# Side-chain replacements in an antibody Fv against a CYTH domain-containing protein

The target was a CYTH domain-containing protein from Bacteroidota: MAKGSNIVHQYFRKEMEGLTILVRVNPIQYTGTEITIQEGGNEMRELEFDEEIFEDLKADGFTASSALEFNLYLNGLV

The starting Fv, with its heavy chain (HC) and light chain (LC) each numbered sequentially, was: VH: QVQLVQSGAEVKKPGASVKVSCKASGYTFTKYSIHWVRQAPGQGLEWMGYINPKNGITSYHQNFKDRVTMTRDTSISTAYMELSRLRSDDTAVYYCARKSTKPGEPQAMDIWGQGTTVTVSS VL: DIVMSQSPSSLSASVGDRVTITCKSSQSLFSFVRKKNLLAWYQQKPGKSPKLLIYWASSRESGVPDRFSGSGSGTDFTLTISSLQPEDFATYYCQQNEGPSTFGQGTKLEIK

A model of the two together, with the target as the first chain:
């Protein structure tokens, strides 16, 4: 018996001087997780989005990224 | 005229459930999430969770996720919070509040319901 | 959960006084997706629901008198009331308002 359908998350990244921002979006729920990677430590926050999030991220210079990269940082691996 | 109007006070026995309603008016109900916050007598504000009325998706605080159910009926612009297996320390005022998720609007609870007092006593 | 620590828990002041309330979070509240500090301040009078005063750490909500101001960023935030009025005696809460939310424990401002 299979579980319910898997959610295909969408992953985004933005690189800035001294700072990397990773975003995972649930495209059904419009929930998200932001990881900020910088010297001094990484931080995670959960965010409430709406359907405009994909255009917002593109306009803000985020590019597509991968589940592998996101999960590496989410799990505390560097 | 933006407002959230909640259902009236409830008195319950331990082990019962309570369902509080929150009716929105004066704005597009599906454009704002509805958050539920409670306040025990003499205590501070405690966040319980939210529902996105557009799609019905919820997020519950860990302390409540086994006992709380948040729903909505978009046809009457109403959100609901049901708390089950009540105990005396669930006695509190329960508030609903809206929060915009749009980038250009405040991500804060700008409109609150008047509160619903729930008293749990044996 | 992000922990929100308010200081002081209570204070007593006179009409006309300048009052400062602080709030510290256990992690930065700046979101690079939102480009804002996700921190709000609320006023609550006895028997009433909370009222939004400040959002995005420093933006005043419509209809809030300009004697209320917010400042700070990252983990350290301040609410200032520049000249207390009789109607300002209330309890004040800071809140981190990402998706899941956390309130500070509150600051009760009493008339001296």
């Amino acid at each position: 018996m299979a579980k319910g359908s898997n959610i295909v998350h969408q992953y985004f990244r933005k690189e800035m001087e001294g700072l990397t921002i990773l975003v995972r979006v649930n495209p059904i729920q419009y929930t998200g997780t932001e990881i900020t990677i910088q010297e001094g430590g990484n931080e995670m926050r959960e965010l409430e989005f709406d359907e405009e999030i994909f255009e917002d991220l593109k306009a803000d210079g985020f590019t597509a990224s991968s589940a592998l990269e996101f999960n590496l940082y989410l799990n505390g691996l560097v | 005229q933006v407002q959230l109007v909640q259902s009236g006070a409830e008195v319950k026995k331990p082990g019962a459930s309570v369902k509080v309603s929150c009716k929105a008016s004066g704005y597009t109900f599906t454009k704002y999430s509805i958050h539920w916050v409670r306040q025990a007598p003499g205590q501070g504000l405690e966040w319980m969770g939210y529902i996105n009325p557009k799609n019905g998706i919820t997020s519950y605080h860990q302390n409540f996720k086994d006992r709380v159910t948040m729903t909505r009926d978009t046809s009457i612009s109403t959100a609901y919070m049901e708390l089950s297996r009540l105990r005396s320390d669930d006695t509190a005022v329960y508030y609903c509040a809206r929060k915009s998720t749009k980038p250009g609007e405040p991500q804060a609870m700008d409109i609150w319901g008047q509160g619903t007092t729930v008293t749990v006593s044996s | 959960d992000i922990v929100m620590s308010q200081s002081p828990s209570s204070l007593s002041a006179s009409v006309g006084d300048r009052v400062t309330i602080t709030c510290k979070s256990s992690q930065s509240l700046f979101s690079f997706v939102r480009k804002k500090n996700l921190l709000a301040w609320y006023q609550q009078k006895p028997g009433k629901s909370p009222k939004l005063l400040i959002y995005w750490a420093s933006s005043r909500e419509s209809g809030v008198p300009d004697r209320f101001s917010g400042s700070g960023s990252g983990t350290d935030f301040t609410l200032t009331i520049s000249s207390l009025q009789p109607e300002d005696f209330a309890t004040y809460y800071c809140q981190q308002n990402e998706g899941p939310s956390t309130f500070g424990q509150g600051t009760k401002l009493e008339i001296k």

All structures and binding outcomes described here were computed, and none was measured by experiment.

Variant 1. HC proline 103 was changed to tyrosine, and LC glutamate 98 to lysine. The proline had only grazed target Asp56, while the glutamate had rested against target Arg45 and Leu47 and formed a salt bridge with the arginine. This variant was predicted to bind worse than the starting design, which was retained. It could not be placed reliably on the target. A lysine facing Arg45 would turn attraction into repulsion, although the tyrosine may have shared the blame.

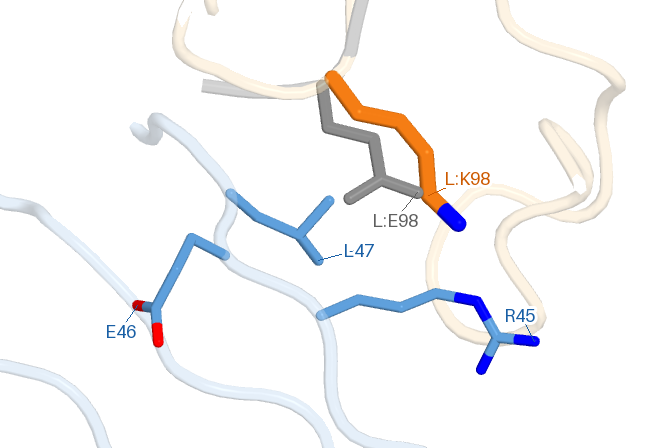
LC glutamate 98 to lysine is shown beside target Arg45, Glu46 and Leu47, with the old side chain gray, the new one orange and the target residues blue. Dashes in these pictures mark polar contacts in a single prediction; only those that persist from model to model count as bonds in the text.

Variant 2. HC lysine 54 to histidine was paired with LC valine 33 to aspartate. The lysine had formed a salt bridge with target Glu51. The valine had nestled among target Glu34, Leu47, Phe49 and Leu57, its backbone hydrogen-bonded to Glu34. The result was far poorer predicted binding than for the starting design. No dependable binding geometry emerged. Burying a carboxylate among hydrophobic groups and beside another acid was probably costly, though that replacement was not tested alone.

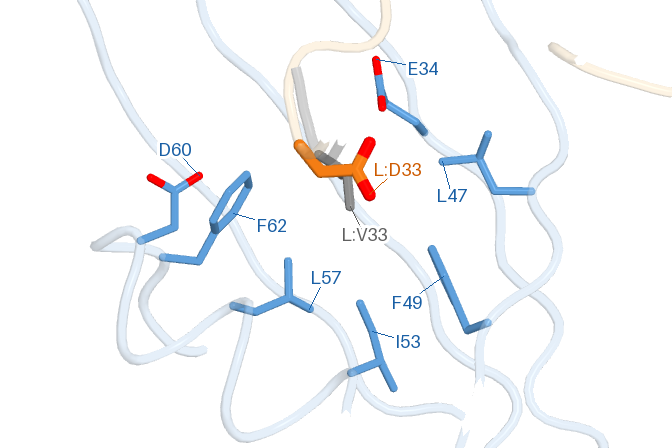
LC valine 33 to aspartate is overlaid on the earlier design's pose, among target residues including Glu34, Leu47, Phe49 and Leu57.

Variant 3. LC phenylalanine 30 was changed to isoleucine, and LC phenylalanine 32 to tryptophan. The first had made a backbone hydrogen bond to target Arg45. The second had made one to target Glu34 while lying against Leu19, Ile21 and Thr36. The computed effect on binding was about neutral, and neither replacement was kept. Both backbone bonds survived, as might be expected of bonds that use no binder side chain. The tryptophan exchanged target Thr36 for Met16, suggesting that this hydrophobic patch had room for a larger ring.

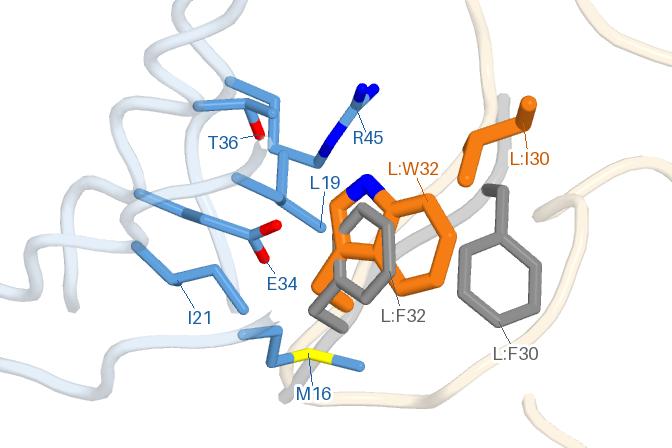
LC phenylalanine 30 to isoleucine and phenylalanine 32 to tryptophan are shown with target Met16, Leu19, Ile21, Glu34, Thr36 and Arg45.

Variant 4. LC leucine 29, in marginal contact with target Arg45, was changed to tyrosine. Predicted affinity decreased relative to the starting design. The tyrosine engaged Arg45 no more closely, and neighboring LC Ser28 lost its backbone hydrogen bond to target Glu43. The larger ring may have disturbed the shape of the first LC loop.

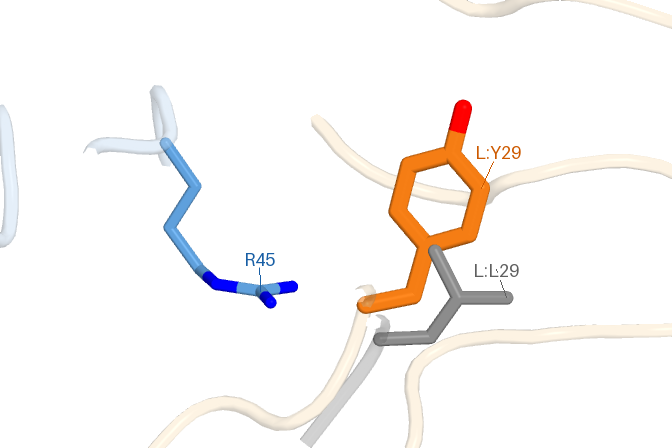
LC leucine 29 to tyrosine is shown near target Arg45.

Variant 5. LC serine 31 to asparagine was combined with LC glutamate 98 to lysine. The serine had hydrogen-bonded to target Glu34, and the glutamate had paired with target Arg45 and touched Leu47. Relative to the starting design, modelled affinity was greatly lowered. The complex was too uncertain for contacts to be assigned. Repulsion from Arg45 was again plausible, and the steeper fall than in variant 1 hinted that the small serine mattered too.

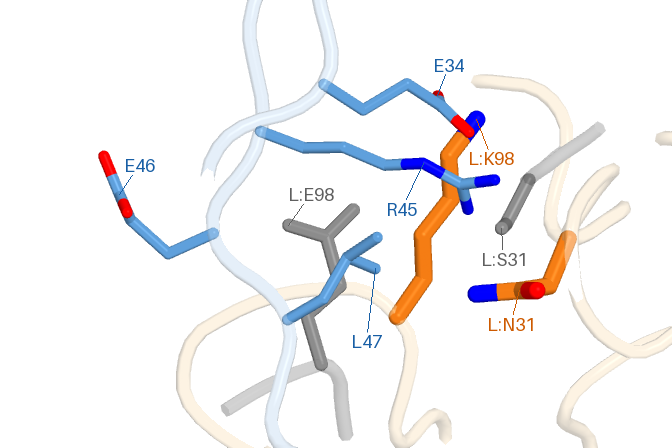
LC serine 31 to asparagine and glutamate 98 to lysine are shown with target Glu34, Arg45, Glu46 and Leu47.

Variant 6. LC phenylalanine 32 was changed to arginine, and LC glycine 99 to alanine. The ring had covered target Leu19, Ile21 and Thr36, and the glycine had shared a backbone-to-backbone hydrogen bond with target Glu46. The variant was predicted to bind less strongly than the starting design. Its position on the target remained unresolved. A charged group on a hydrophobic patch seemed a likelier cause than the added methyl, but the two were not separated.

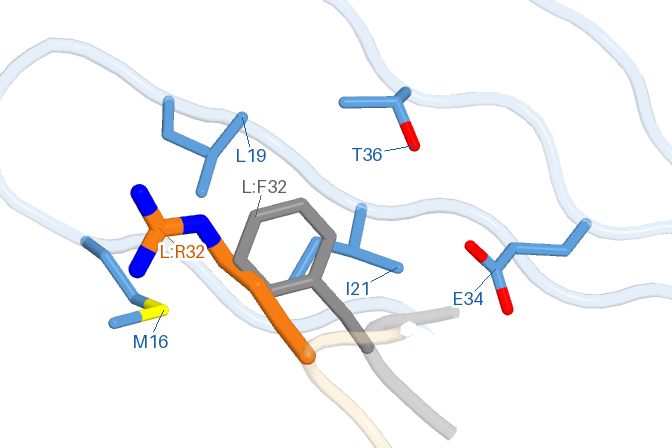
LC phenylalanine 32 to arginine is overlaid on the earlier design's pose, beside target Met16, Leu19, Ile21, Glu34 and Thr36.

Variant 7. HC threonine 101 to isoleucine accompanied LC glutamate 98 to asparagine. The threonine had leaned on target Glu48 and Phe49, and the glutamate had formed the salt bridge to target Arg45. In the model this variant bound about as well as the starting design, which stayed in place. The isoleucine additionally reached target Asp50, whereas the asparagine only brushed Arg45, Glu46 and Leu47. Either the added packing offset the lost salt bridge, or neither change mattered much.

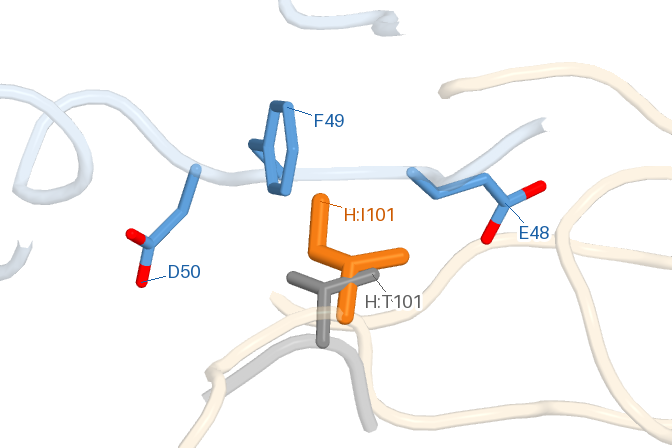
HC threonine 101 to isoleucine is shown with target Glu48, Phe49 and Asp50.

Variant 8. HC asparagine 55, which had lightly touched the target loop of Ile28, Gln29 and Tyr30, was changed to methionine. The outcome was much poorer predicted binding than for the starting design. No trustworthy complex was obtained, and the faint original contacts did not explain so large a loss. The site may have needed a short, polar side chain.

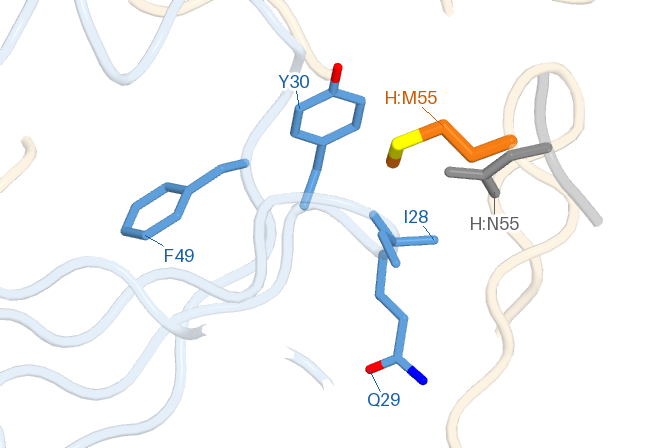
HC asparagine 55 to methionine is overlaid on the earlier design's pose, near target Ile28, Gln29, Tyr30 and Phe49.

Variant 9. LC glycine 99 was changed to isoleucine. The glycine had offered only its backbone hydrogen bond to target Glu46. The predicted effect was strongly favorable for binding, and this became the best design so far. The isoleucine kept that bond and lay along the target strand at Glu46, Leu47 and Glu48. Even charged residues have nonpolar stems, and covering this stretch probably outweighed the loss of the LC Ser28 bond to target Glu43 and of the LC Val33 contact with target Leu47.

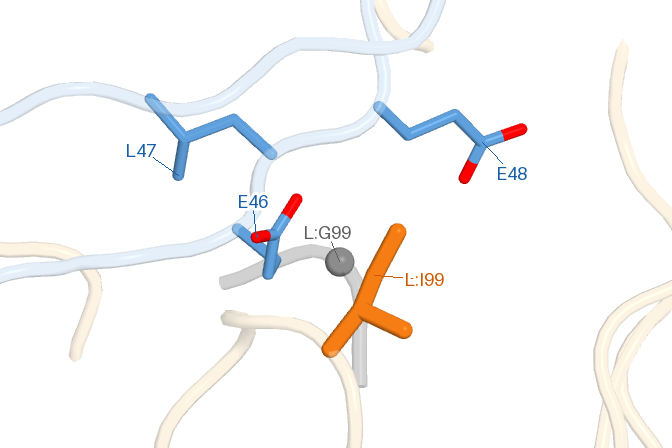
LC glycine 99 to isoleucine is shown with target Glu46, Leu47 and Glu48.

Variant 10. LC leucine 29 to tyrosine was tried on the design carrying LC Ile99, in which the leucine still only skimmed target Arg45. Computed affinity decreased sharply relative to the best design so far. The tyrosine found no lasting contact with the target. Together with variant 4, this suggested that the leucine served indirectly, perhaps by supporting its loop.

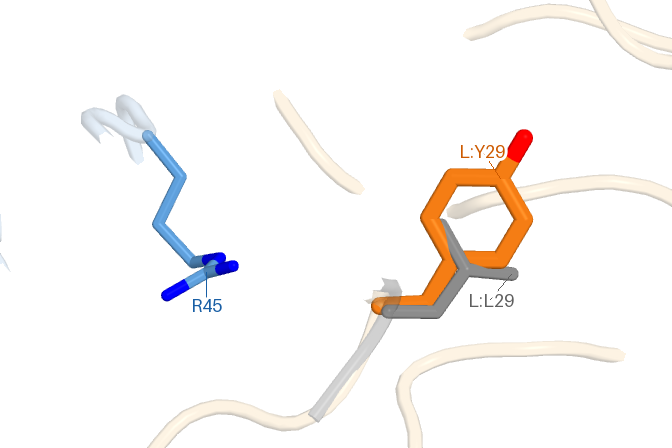
LC leucine 29 to tyrosine is shown beside target Arg45.

Variant 11. HC proline 103 was changed to arginine, and LC phenylalanine 32 to tyrosine. The proline by then rested on target Asp56, and the phenylalanine on target Leu19, Ile21 and Thr36. Relative to the best design so far, predicted affinity was raised, and both replacements were carried forward. The arginine stayed against Asp56 and formed salt bridges with it and with Asp60, a turn further along the target helix. The tyrosine preserved the old ring's contacts, and LC Val33 gained contact with target Val23. The new charge pairing was the likeliest source of the gain, though no variant isolated it.

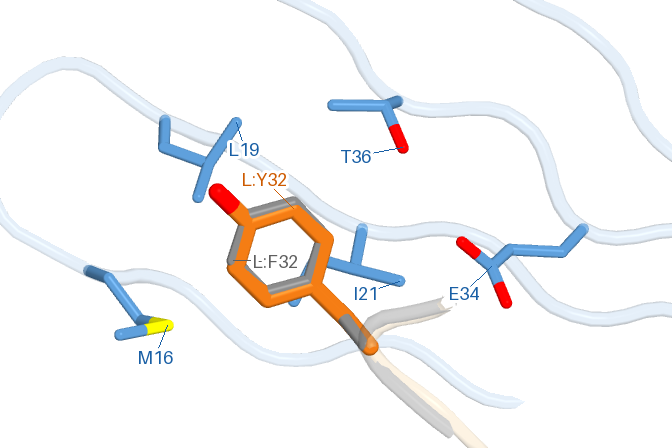
LC phenylalanine 32 to tyrosine is shown with target Met16, Leu19, Ile21, Glu34 and Thr36.

Variant 12. LC lysine 35, which had formed a salt bridge with target Asp60, was changed to asparagine. The variant was predicted to bind about as strongly as the best design so far and was not adopted. The asparagine made no persistent target contact, HC Lys102 lost a salt bridge to target Glu52, and LC Tyr32 reached target Met16. The bridge from LC Lys35 appeared dispensable, possibly because HC Arg103 also paired with Asp60.

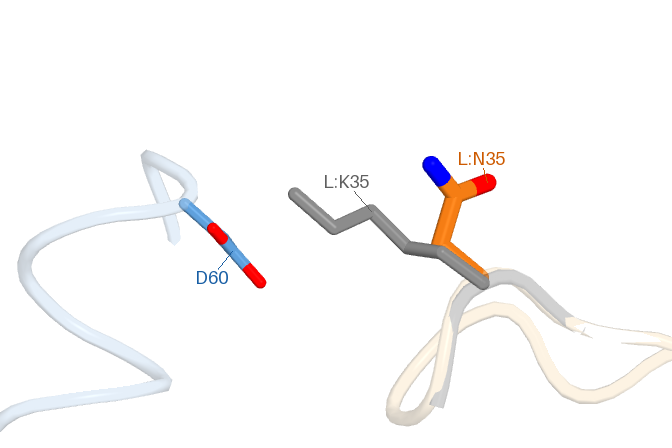
LC lysine 35 to asparagine is shown near target Asp60.

Variant 13. LC serine 31 to isoleucine was paired with LC glutamate 98 to tyrosine, replacing the hydrogen-bond partner of target Glu34 and the salt-bridge partner of target Arg45. As modelled, this variant bound far worse than the best design so far. The isoleucine pressed against target Glu34, Arg45 and Leu47, and the tyrosine touched and hydrogen-bonded to Arg45. HC Thr101 and LC Tyr32 gained contacts, but LC Ser28 and LC Arg34 lost their hydrogen bonds to the target strand, and LC Val33 no longer packed against target Glu34. Extra bulk at LC position 31 may have displaced that loop, although a cost from the tyrosine could not be excluded.

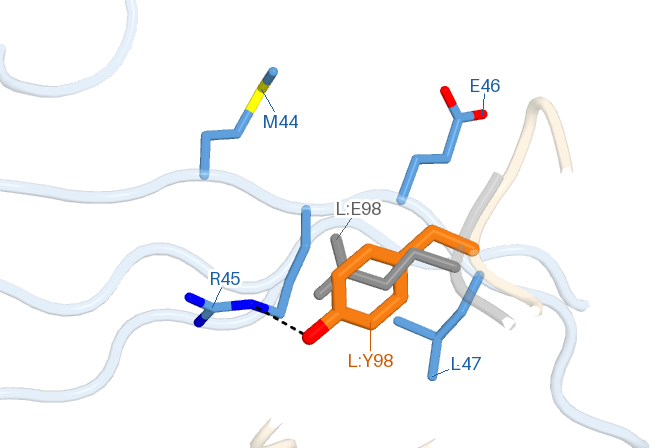
LC glutamate 98 to tyrosine is shown with target Met44, Arg45, Glu46 and Leu47.

Variant 14. HC lysine 54, the salt-bridge partner of target Glu51, was changed to glutamate. Predicted binding was essentially unaffected, and the lysine was retained. The glutamate had no stable target contact and could presumably turn toward solvent. That even a charge reversal was tolerated here pointed to LC Asp33 as the main problem in variant 2.

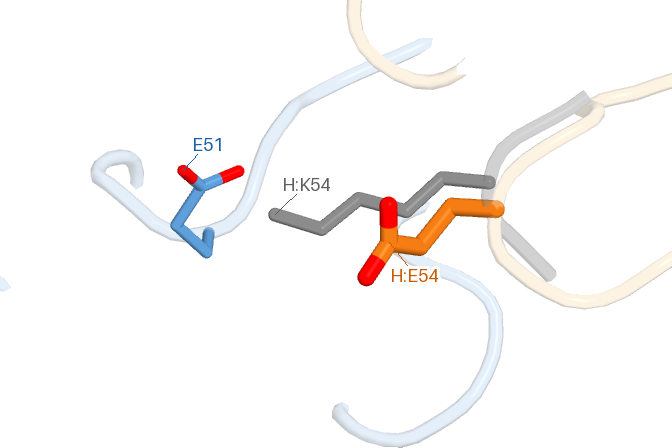
HC lysine 54 to glutamate is shown near target Glu51.

Variant 15. HC histidine 35 was changed to arginine, and HC lysine 102 to asparagine. The histidine had hydrogen-bonded to target Glu48, and the lysine had formed a salt bridge with target Glu52. The computed effect on binding was roughly neutral, and the best design so far stood. The arginine formed a salt bridge with Glu48 while HC Lys99 lost its own. The asparagine hydrogen-bonded to Glu52 and, through its backbone, to target Asp50, and LC Arg34 met target Phe49. Polar partners seemed mostly to have been exchanged for equivalent ones.

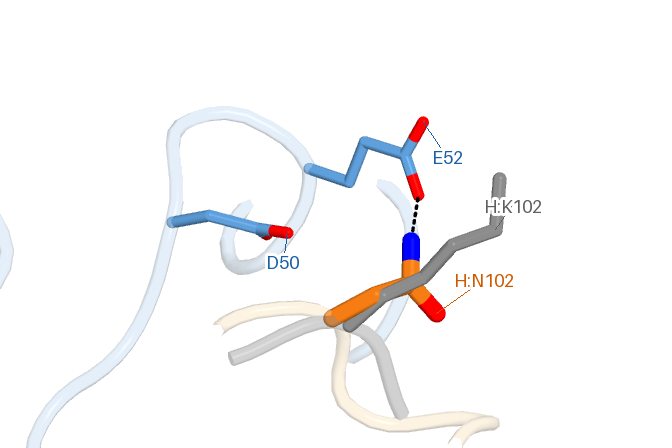
HC lysine 102 to asparagine is shown with target Asp50 and Glu52.

Variant 16. HC isoleucine 57 to histidine was combined with LC arginine 34 to lysine. The isoleucine had touched target Gln29, and the arginine had hydrogen-bonded to the backbone of target Glu48. Predicted affinity increased relative to the best design so far, and both replacements were kept. The histidine spanned target Gln29 and Thr31, while the lysine preserved the hydrogen bond and lay against target Leu47 and Phe49. HC Asn55 gained a hydrogen bond to the backbone of target Ile28, LC Tyr32 reached target Met16, and LC Ile99 gave up target Leu47. A closer fit at either replaced position, or both, could have explained the gain.

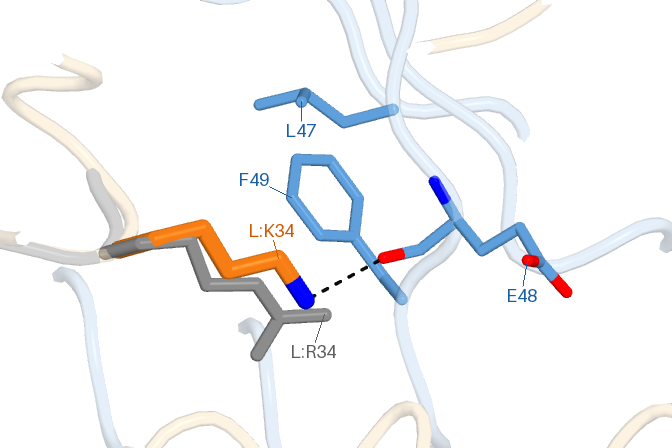
LC arginine 34 to lysine is shown with target Leu47, Glu48 and Phe49.

Variant 16 was the best design overall, with a confidently modelled interface and far better predicted binding than the starting design. It carried HC His57 and Arg103 together with LC Tyr32, Lys34 and Ile99: VH: QVQLVQSGAEVKKPGASVKVSCKASGYTFTKYSIHWVRQAPGQGLEWMGYINPKNGHTSYHQNFKDRVTMTRDTSISTAYMELSRLRSDDTAVYYCARKSTKRGEPQAMDIWGQGTTVTVSS VL: DIVMSQSPSSLSASVGDRVTITCKSSQSLFSYVKKKNLLAWYQQKPGKSPKLLIYWASSRESGVPDRFSGSGSGTDFTLTISSLQPEDFATYYCQQNEIPSTFGQGTKLEIK

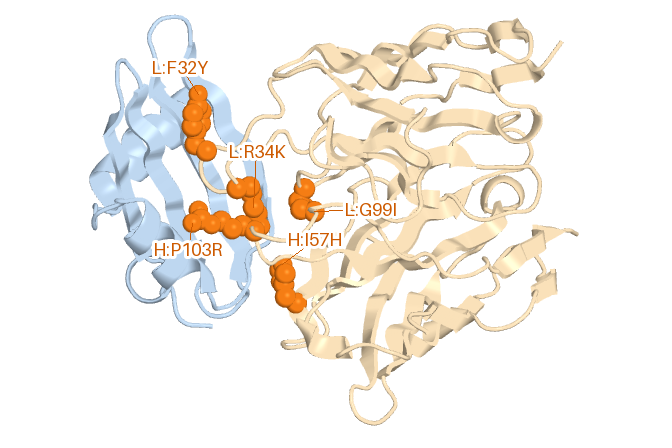
The whole final complex is shown with the target pale blue, the binder pale orange and the side chains that differ from the start as orange spheres.

The predictions favored a binder that followed the target strand from Glu43 to Glu48 with hydrogen bonds and close packing. The clearest preference was for isoleucine over glycine at LC position 99, which added nonpolar contact while keeping the backbone bond. The target's hydrophobic patches suited an aromatic ring at LC position 32 and a small hydrophobic residue at LC position 33. LC Ser31 supplied a compact hydrogen-bond partner for target Glu34, and HC Ser33, His35, Tyr50 and Lys99 surrounded target Glu48. Arginine at HC position 103, facing the acidic helix, was favored together with LC Tyr32, as was HC His57 together with LC Lys34.

The predictions disfavored tyrosine at LC position 29 and methionine at HC position 55, although the original leucine and asparagine had scarcely touched the target when replaced. On the less certain evidence of paired replacements, they also disfavored charge at LC positions 32 and 33, larger residues at LC position 31, and lysine at LC position 98 opposite target Arg45. The salt bridges of HC Lys54 and LC Lys35, by contrast, could each be given up with little change in predicted binding.